Q: A tryptophan sits on one strand of the target, a DUF3887 domain-containing protein from Mesorhizobium, and we have a 71-residue minibinder to set against it.

The target sequence: MATLEISSSERDRIERVLQAAISGSWKEFKPLPDEPFSSEKSMLDQFEDSSNRIRRAGANLEKSTGIELQEDGTRFILTKFNSNDGTSIILTLHSTDDSEFSIISIWNFFQGTGPQIVVQ

The starting binder: EEPEEEEELEELEELGEEIIDFINDGFKSLIASHPNFLDPNDPESAVVWAAIRLFLRLFSLYRTLVRRLRQ

Modelled complex:
Amino acid sequence: MATLEISSSERDRIERVLQAAISGSWKEFKPLPDEPFSSEKSMLDQFEDSSNRIRRAGANLEKSTGIELQEDGTRFILTKFNSNDGTSIILTLHSTDDSEFSIISIWNFFQGTGPQIVVQ
Amino acid sequence: EEPEEEEELEELEELGEEIIDFINDGFKSLIASHPNFLDPNDPESAVVWAAIRLFLRLFSLYRTLVRRLRQ
């Protein structure tokens, strides 16, 4: 039976995604999932937009996490990164189980709520 | 023969990118409309999660299909 709390492996991966986004480094972000992206082009676009928003928010980010258990025992982990300016970024991970050996993939990483960002 | 199969695989991959973008656009729109969906005390949370679950299942089916076609 999978737990309703995120595992240490899942938590670490979320933090590494955040650090890559703060650094603005696709090189740091690309190897983070254990499975290939479904679309690298789409994910690169998502990463660049999300990284820009996170970097603008600075040190005021807050993190909240929700877990959706699947019938096959895998789990989706949605993390919302919020800032005081109303910007919100959603990171969706898929994880095969709650062990340290889970297979973790990144499904999306984009703005969830808040003001629309002006594209320049 | 094999060049034709490569072209079909490339077309499937391009279609896949459009499907992924469509699913993610719906997911993004849903979340933007319900910003408190992660709060378990929000009365709409269960309904929003049901809709999120549908989008994630469509995405999962697509990933499974692509893996099978690439084998």
């Amino acid at each position: 039976m999978a737990t309703l709390e995120i595992s240490s492996s899942e938590r670490d991966r979320i933090e590494r995604v955040l650090q890559a986004a703060i650094s603005g480094s696709w090189k740091e972000f690309k190897p983070l999932p254990d499975e290939p992206f479904s679309s690298e082009k789409s994910m690169l676009d998502q990463f660049e937009d999300s990284s820009n928003r996170i970097r603008r928010a600075g040190a005021n980010l807050e993190k909240s996490t929700g877990i959706e258990l699947q019938e096959d025992g895998t789990r989706f982990i949605l993390t919302k990164f919020n800032s005081n300016d109303g910007t919100s970024i959603i990171l969706t991970l898929h994880s095969t189980d709650d062990s340290e050996f889970s297979i973790i993939s990144i499904w999306n990483f984009f703005q969830g709520t808040g003001p629309q960002i002006v594209v320049q | 023969e094999e060049p034709e199969e490569e072209e079909e695989l490339e077309e499937l991959e391009e279609l896949g990118e459009e499907i992924i973008d469509f699913i993610n656009d719906g997911f993004k729109s849903l979340i933007a409309s319900h910003p408190n969906f992660l709060d378990p005390n929000d009365p709409e949370s269960a309904v929003v999660w049901a809709a999120i679950r549908l989008f994630l299942r469509l995405f999962s089916l697509y990933r499974t299909l692509v893996r099978r076609l690439r084998q």

Where do things stand?

A: The starting design has no reliable pose. Every structure and outcome here comes from computer prediction, with nothing measured at the bench. Each trial alters the parent, meaning the best binder so far.

Q: The first trial is R63H, in the binder's second helix. What happens?

A: Computed binding goes up, and the change is kept. Where Arg63 had no dependable placement, His63 hydrogen-bonds to target Ser38 and rests against both that serine and Trp107. A compact ring with polar nitrogens plausibly suits a spot between a hydroxyl and an aromatic side chain.

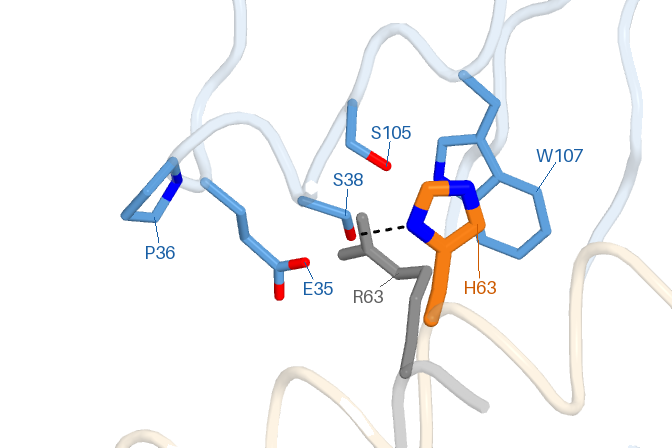
R63H near target Ser38 and Trp107, with the old side chain gray, the new one orange and target residues blue. In every panel, a dashed line is a polar contact in that particular model; only those that persist from model to model count as bonds in the text.

Q: What about F37Y in the binder's loop, with L56F in the second helix?

A: Computed binding goes down. In the parent, Phe37 touches target Leu78 and Ile90, while Leu56 meets target Glu68 and Phe76. The variant has no trustworthy pose, so an ill-placed hydroxyl or a bulky ring could be responsible.

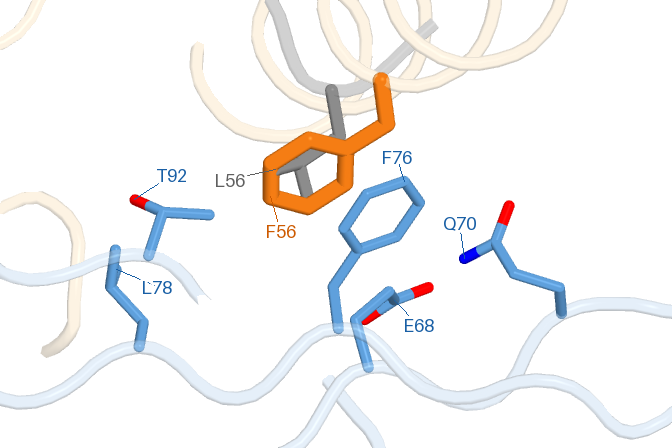
L56F beside target Glu68, Phe76 and Leu78.

Q: And K28Q in the first helix, with S45R in the second?

A: The pair raises computed binding, and both are carried forward. Gln28 keeps the lysine's contact with target Phe110 and adds a hydrogen bond to the backbone of Gln111. Position 45 has no lasting target contact either way. The new bond is the visible explanation, though neither change is tested alone.

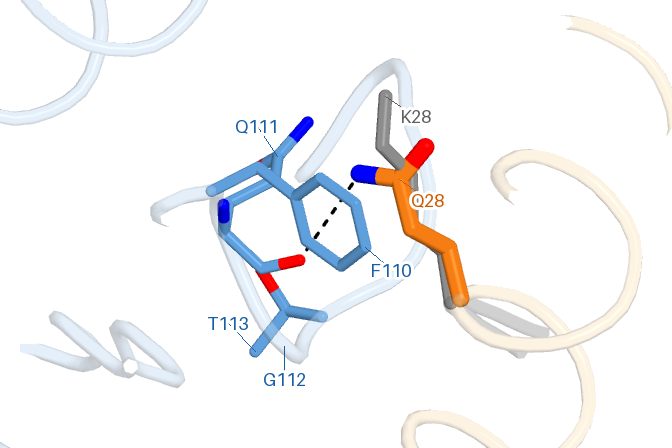
K28Q next to target Phe110 and Gln111.

Q: How do E17K in the first helix and L38K in the loop fare?

A: Computed binding goes down sharply. Lys17 trades a hydrogen bond to target Ser39 for contacts with Lys41 and Ser42 and a salt bridge to Asp45. Leu38 lay against target Ser64 and Thr65, but Lys38 only grazes Thr65, and binder Pro35 loses its backbone bond to target Lys80. Gains along the first helix seemingly cannot make up for a loosened loop.

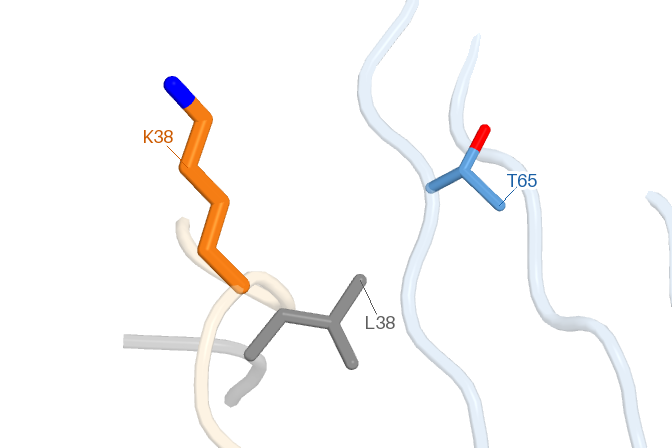
L38K near target Thr65, with the old binder laid onto the new pose.

Q: What comes of L38Y with R67N, late in the second helix?

A: A steep fall in computed binding. The parent has Leu38 on target Ser64 and Thr65, and a salt bridge from Arg67 to target Glu35, but the variant finds no convincing pose. Tyrosine may fit poorly, and neutral asparagine cannot supply the bridge.

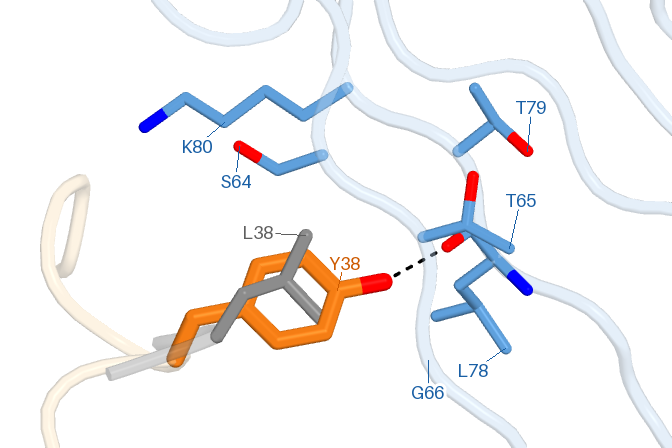
L38Y among target Ser64, Thr65 and Lys80.

Q: Next are L56N and F59M, both in the second helix.

A: Computed binding drops a long way. Asn56 still reaches target Phe76 but loses Glu68, while Met59 meets target Trp107 as the phenylalanine did. Binder Glu17 and His63 lose their hydrogen bonds, despite new contacts elsewhere with target Leu78. A polar amide on a greasy patch is a likely cost.

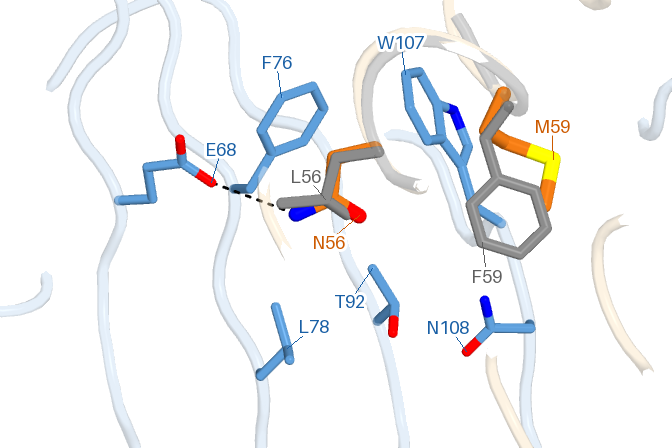
L56N and F59M facing target Glu68, Phe76 and Trp107.

Q: And L38A with L56E?

A: Here computed binding goes far down. No reliable pose remains to replace the two leucines' contacts. Alanine offers little surface to target Ser64 and Thr65, and Glu56 would put a negative charge near target Glu68. Either could hurt.

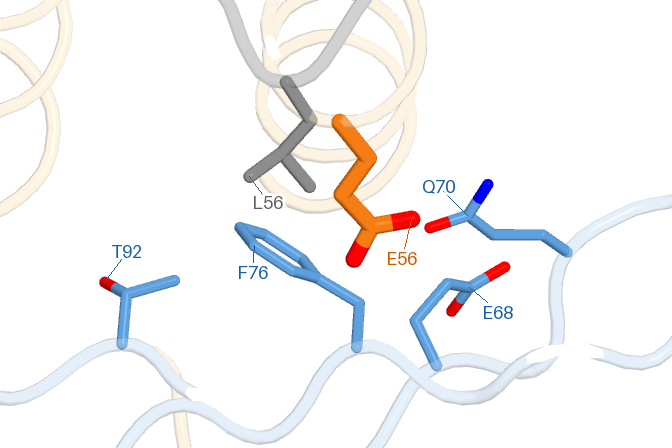
L56E near target Glu68 and Phe76.

Q: What does E17Y do alone?

A: It lowers computed binding. The hydrogen bond to target Ser39 gives way to contacts with Lys41, Ser42 and Asp45, including a hydrogen bond to Asp45. The pose shifts, making some contacts but parting binder Ala32 from target Thr113 and binder Val66 from target Ser38. Like lysine, tyrosine reaches toward Asp45, perhaps at the expense of the wider fit.

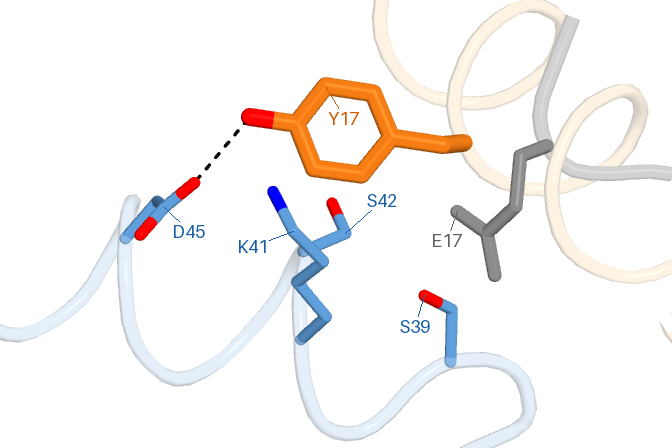
E17Y alongside target Ser39, Lys41, Ser42 and Asp45.

Q: How about E4L, near the binder's N-terminus, with F59L?

A: Computed binding goes up, and both changes join the parent. Position 4 has no persistent target contact before or after, and Leu59 lies on target Trp107 as Phe59 did. The contacts don't explain the gain, but position 59 evidently needs no aromatic ring.

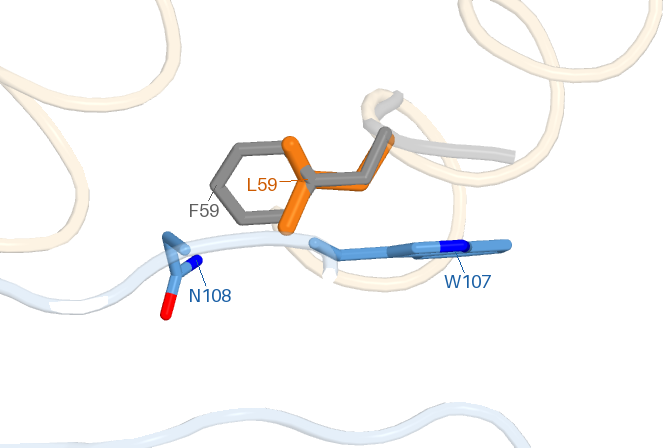
F59L beside target Trp107 and Asn108.

Q: What follows from N24I, in the first helix, with R67I?

A: Computed binding falls heavily. Ile24 still touches target Phe110 but cannot make the asparagine's hydrogen bond to Asn108. Ile67 loses the salt bridge to target Glu35 and has no stable contact. Two polar links vanish together, so their shares of the loss are unknown.

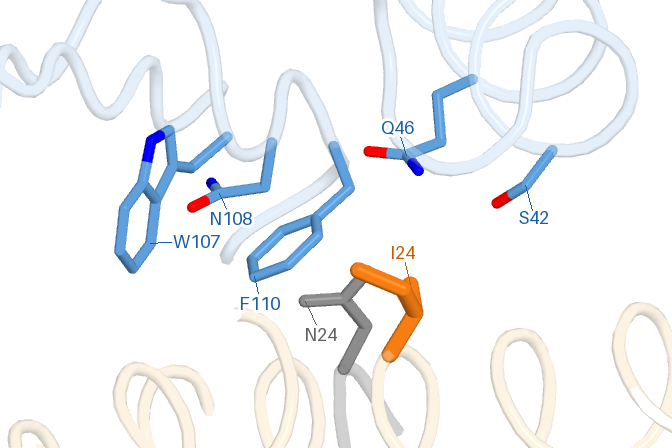
N24I near target Asn108 and Phe110.

Q: And A32Q, in the first helix?

A: Computed binding stays about level, so the parent stands. Ala32 touches target Thr113 and shares a backbone hydrogen bond with Gly112. Gln32 spreads along target Gly112 to Pro115 and bonds to the Thr113 backbone instead, while binder Gln28 loses its packing against target Gln111. It looks like an even trade.

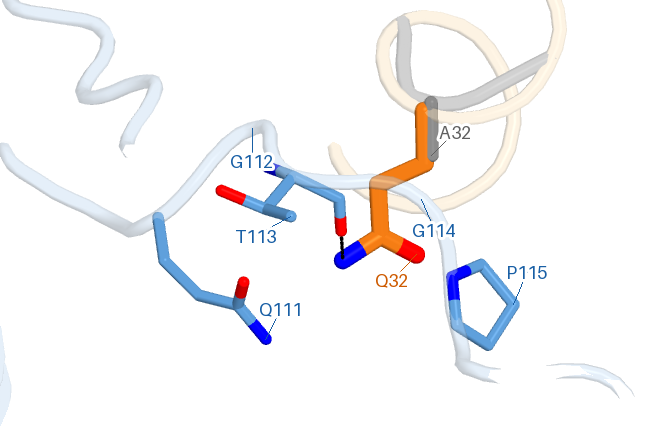
A32Q along target Gly112, Thr113, Gly114 and Pro115.

Q: What about D25R and F27L, in the same helix?

A: They send computed binding down sharply. Position 25 never holds the target steadily, and Leu27 keeps the contact with target Phe110. Yet binder His63 and Val66 stop packing on target Ser38, as does Gln28 on target Gln111. A smaller side chain or reversed charge may unsettle the fit, but local contacts don't show how.

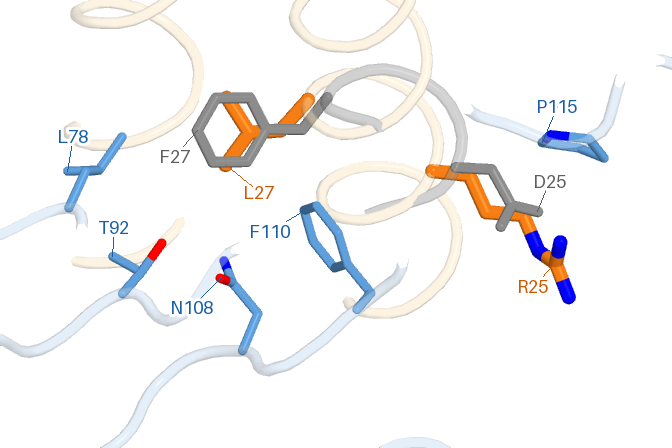
F27L and D25R, with target Leu78, Asn108 and Phe110.

Q: Then I31F in the first helix, with L58E in the second?

A: Computed binding suffers a large drop. Ile31 touches target Ile90, and Phe31 adds Leu78 and Phe110, but binder Gln28 and Arg70 each lose a contact. Position 58 stays off the target. The ring may crowd the interface, or the glutamate may destabilize the binder itself.

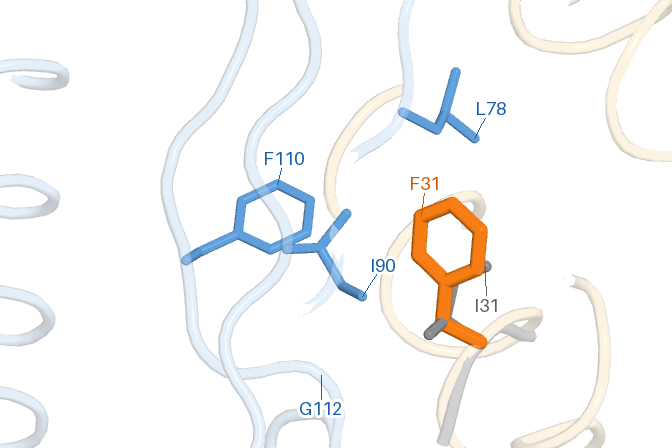
I31F among target Leu78, Ile90 and Phe110.

Q: How does F27Y do with Y62F, in the second helix?

A: Computed binding hardly moves, and neither is kept. Tyr27 retains target Phe110, adds Asn108 and hydrogen-bonds to Thr92. Phe62 lacks the tyrosine's contact with target Ser38, and binder His63 lets go of that serine too. Gains and losses may cancel.

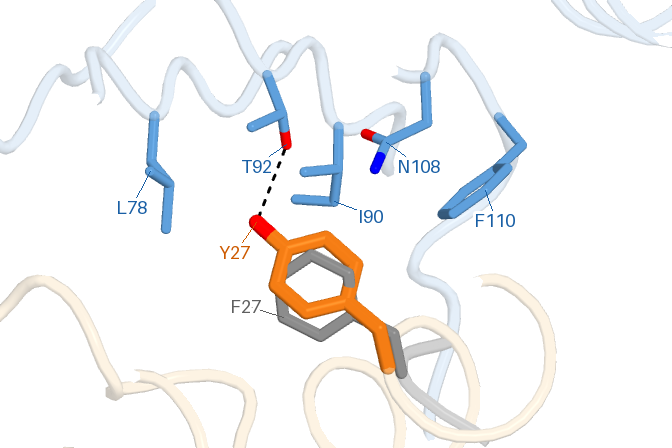
F27Y near target Thr92, Asn108 and Phe110.

Q: And A32S with Y62R?

A: Down goes computed binding, by a wide margin. Ser32 bonds to the backbone of target Thr113, giving up alanine's packing there and its bond to Gly112. Arg62 loses target Ser38, as does binder Arg70. Phe62 lost that contact without an overall drop, so this loss alone probably isn't the explanation.

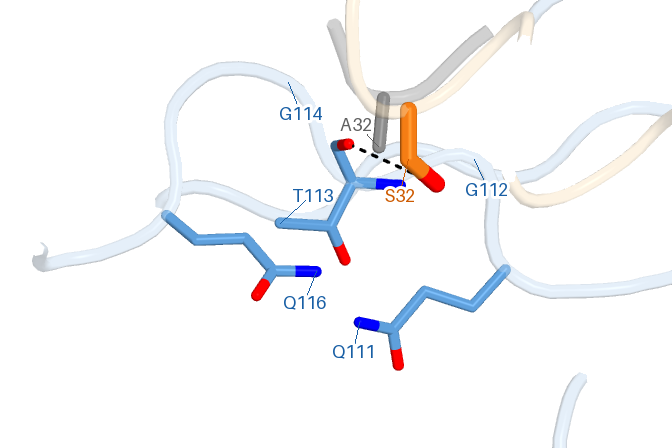
A32S beside target Gly112 and Thr113.

Q: What does S60A do, in the second helix?

A: It leaves computed binding essentially unchanged, and the parent keeps serine. Both small side chains sit against target Trp107, so the hydroxyl seems dispensable.

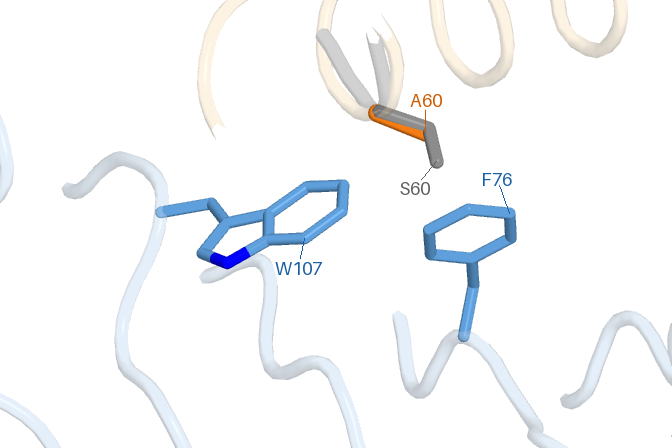
S60A near target Phe76 and Trp107.

Q: What about Q28R with A32R?

A: Computed binding goes down. Arg28 keeps only target Phe110, losing Gly114 and Gln111, hydrogen bond included. Arg32 merely brushes target Gln111 to Gly114, without alanine's backbone bond. Long, charged side chains seem poorly matched to this uncharged stretch.

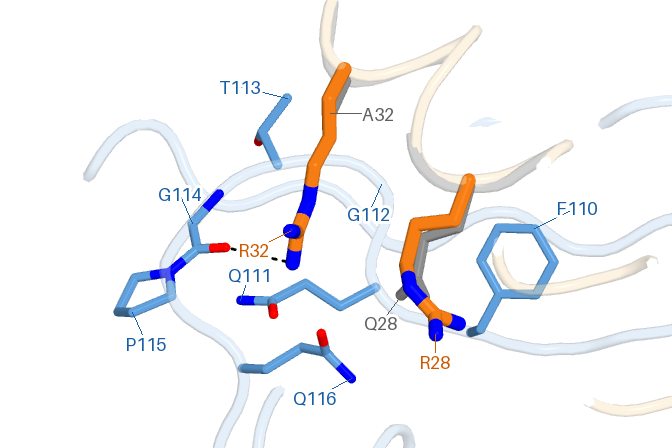
Q28R and A32R along target Phe110 to Gly114.

Q: Which design comes out best overall?

A: The one carrying E4L, K28Q, S45R, F59L and R63H. Its computed binding is far above the start's, and its interface is confidently predicted.

Its sequence: EEPLEEEELEELEELGEEIIDFINDGFQSLIASHPNFLDPNDPERAVVWAAIRLFLRLLSLYHTLVRRLRQ

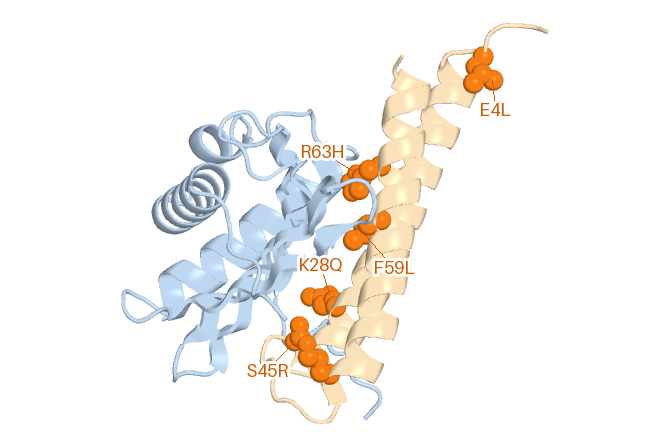
The final complex, target pale blue and binder pale orange, with side chains that differ from the start as orange spheres.

Q: So what does this target want from a binder?

A: The predictions favor a hydrophobic center with polar anchors around it. Binder Phe27, Ile31, Phe37 and Leu56 cover target Phe110, Ile90, Leu78 and Phe76, while Leu38 rests on target Ser64 and Thr65. Target Trp107 takes leucine at binder position 59, a small residue at 60 and histidine at 63, the one gain traced to a single change.

That histidine also bonds to target Ser38, where binder Tyr62, Val66 and Arg70 gather. Binder Arg53 and Arg67 pair with target Glu68 and Glu35. The amides of binder Asn24 and Gln28 bond to target Asn108 and the Gln111 backbone, and alanine or glutamine serves at 32.

The predictions disfavor lysine or tyrosine at 17, arginine at 28 and 32, replacing the leucines at 38 and 56, and stripping the polar groups from 24 and 67, though most of these warnings rest on paired changes. Extra contacts at one position are no guarantee of better predicted binding when the rest of the interface loosens.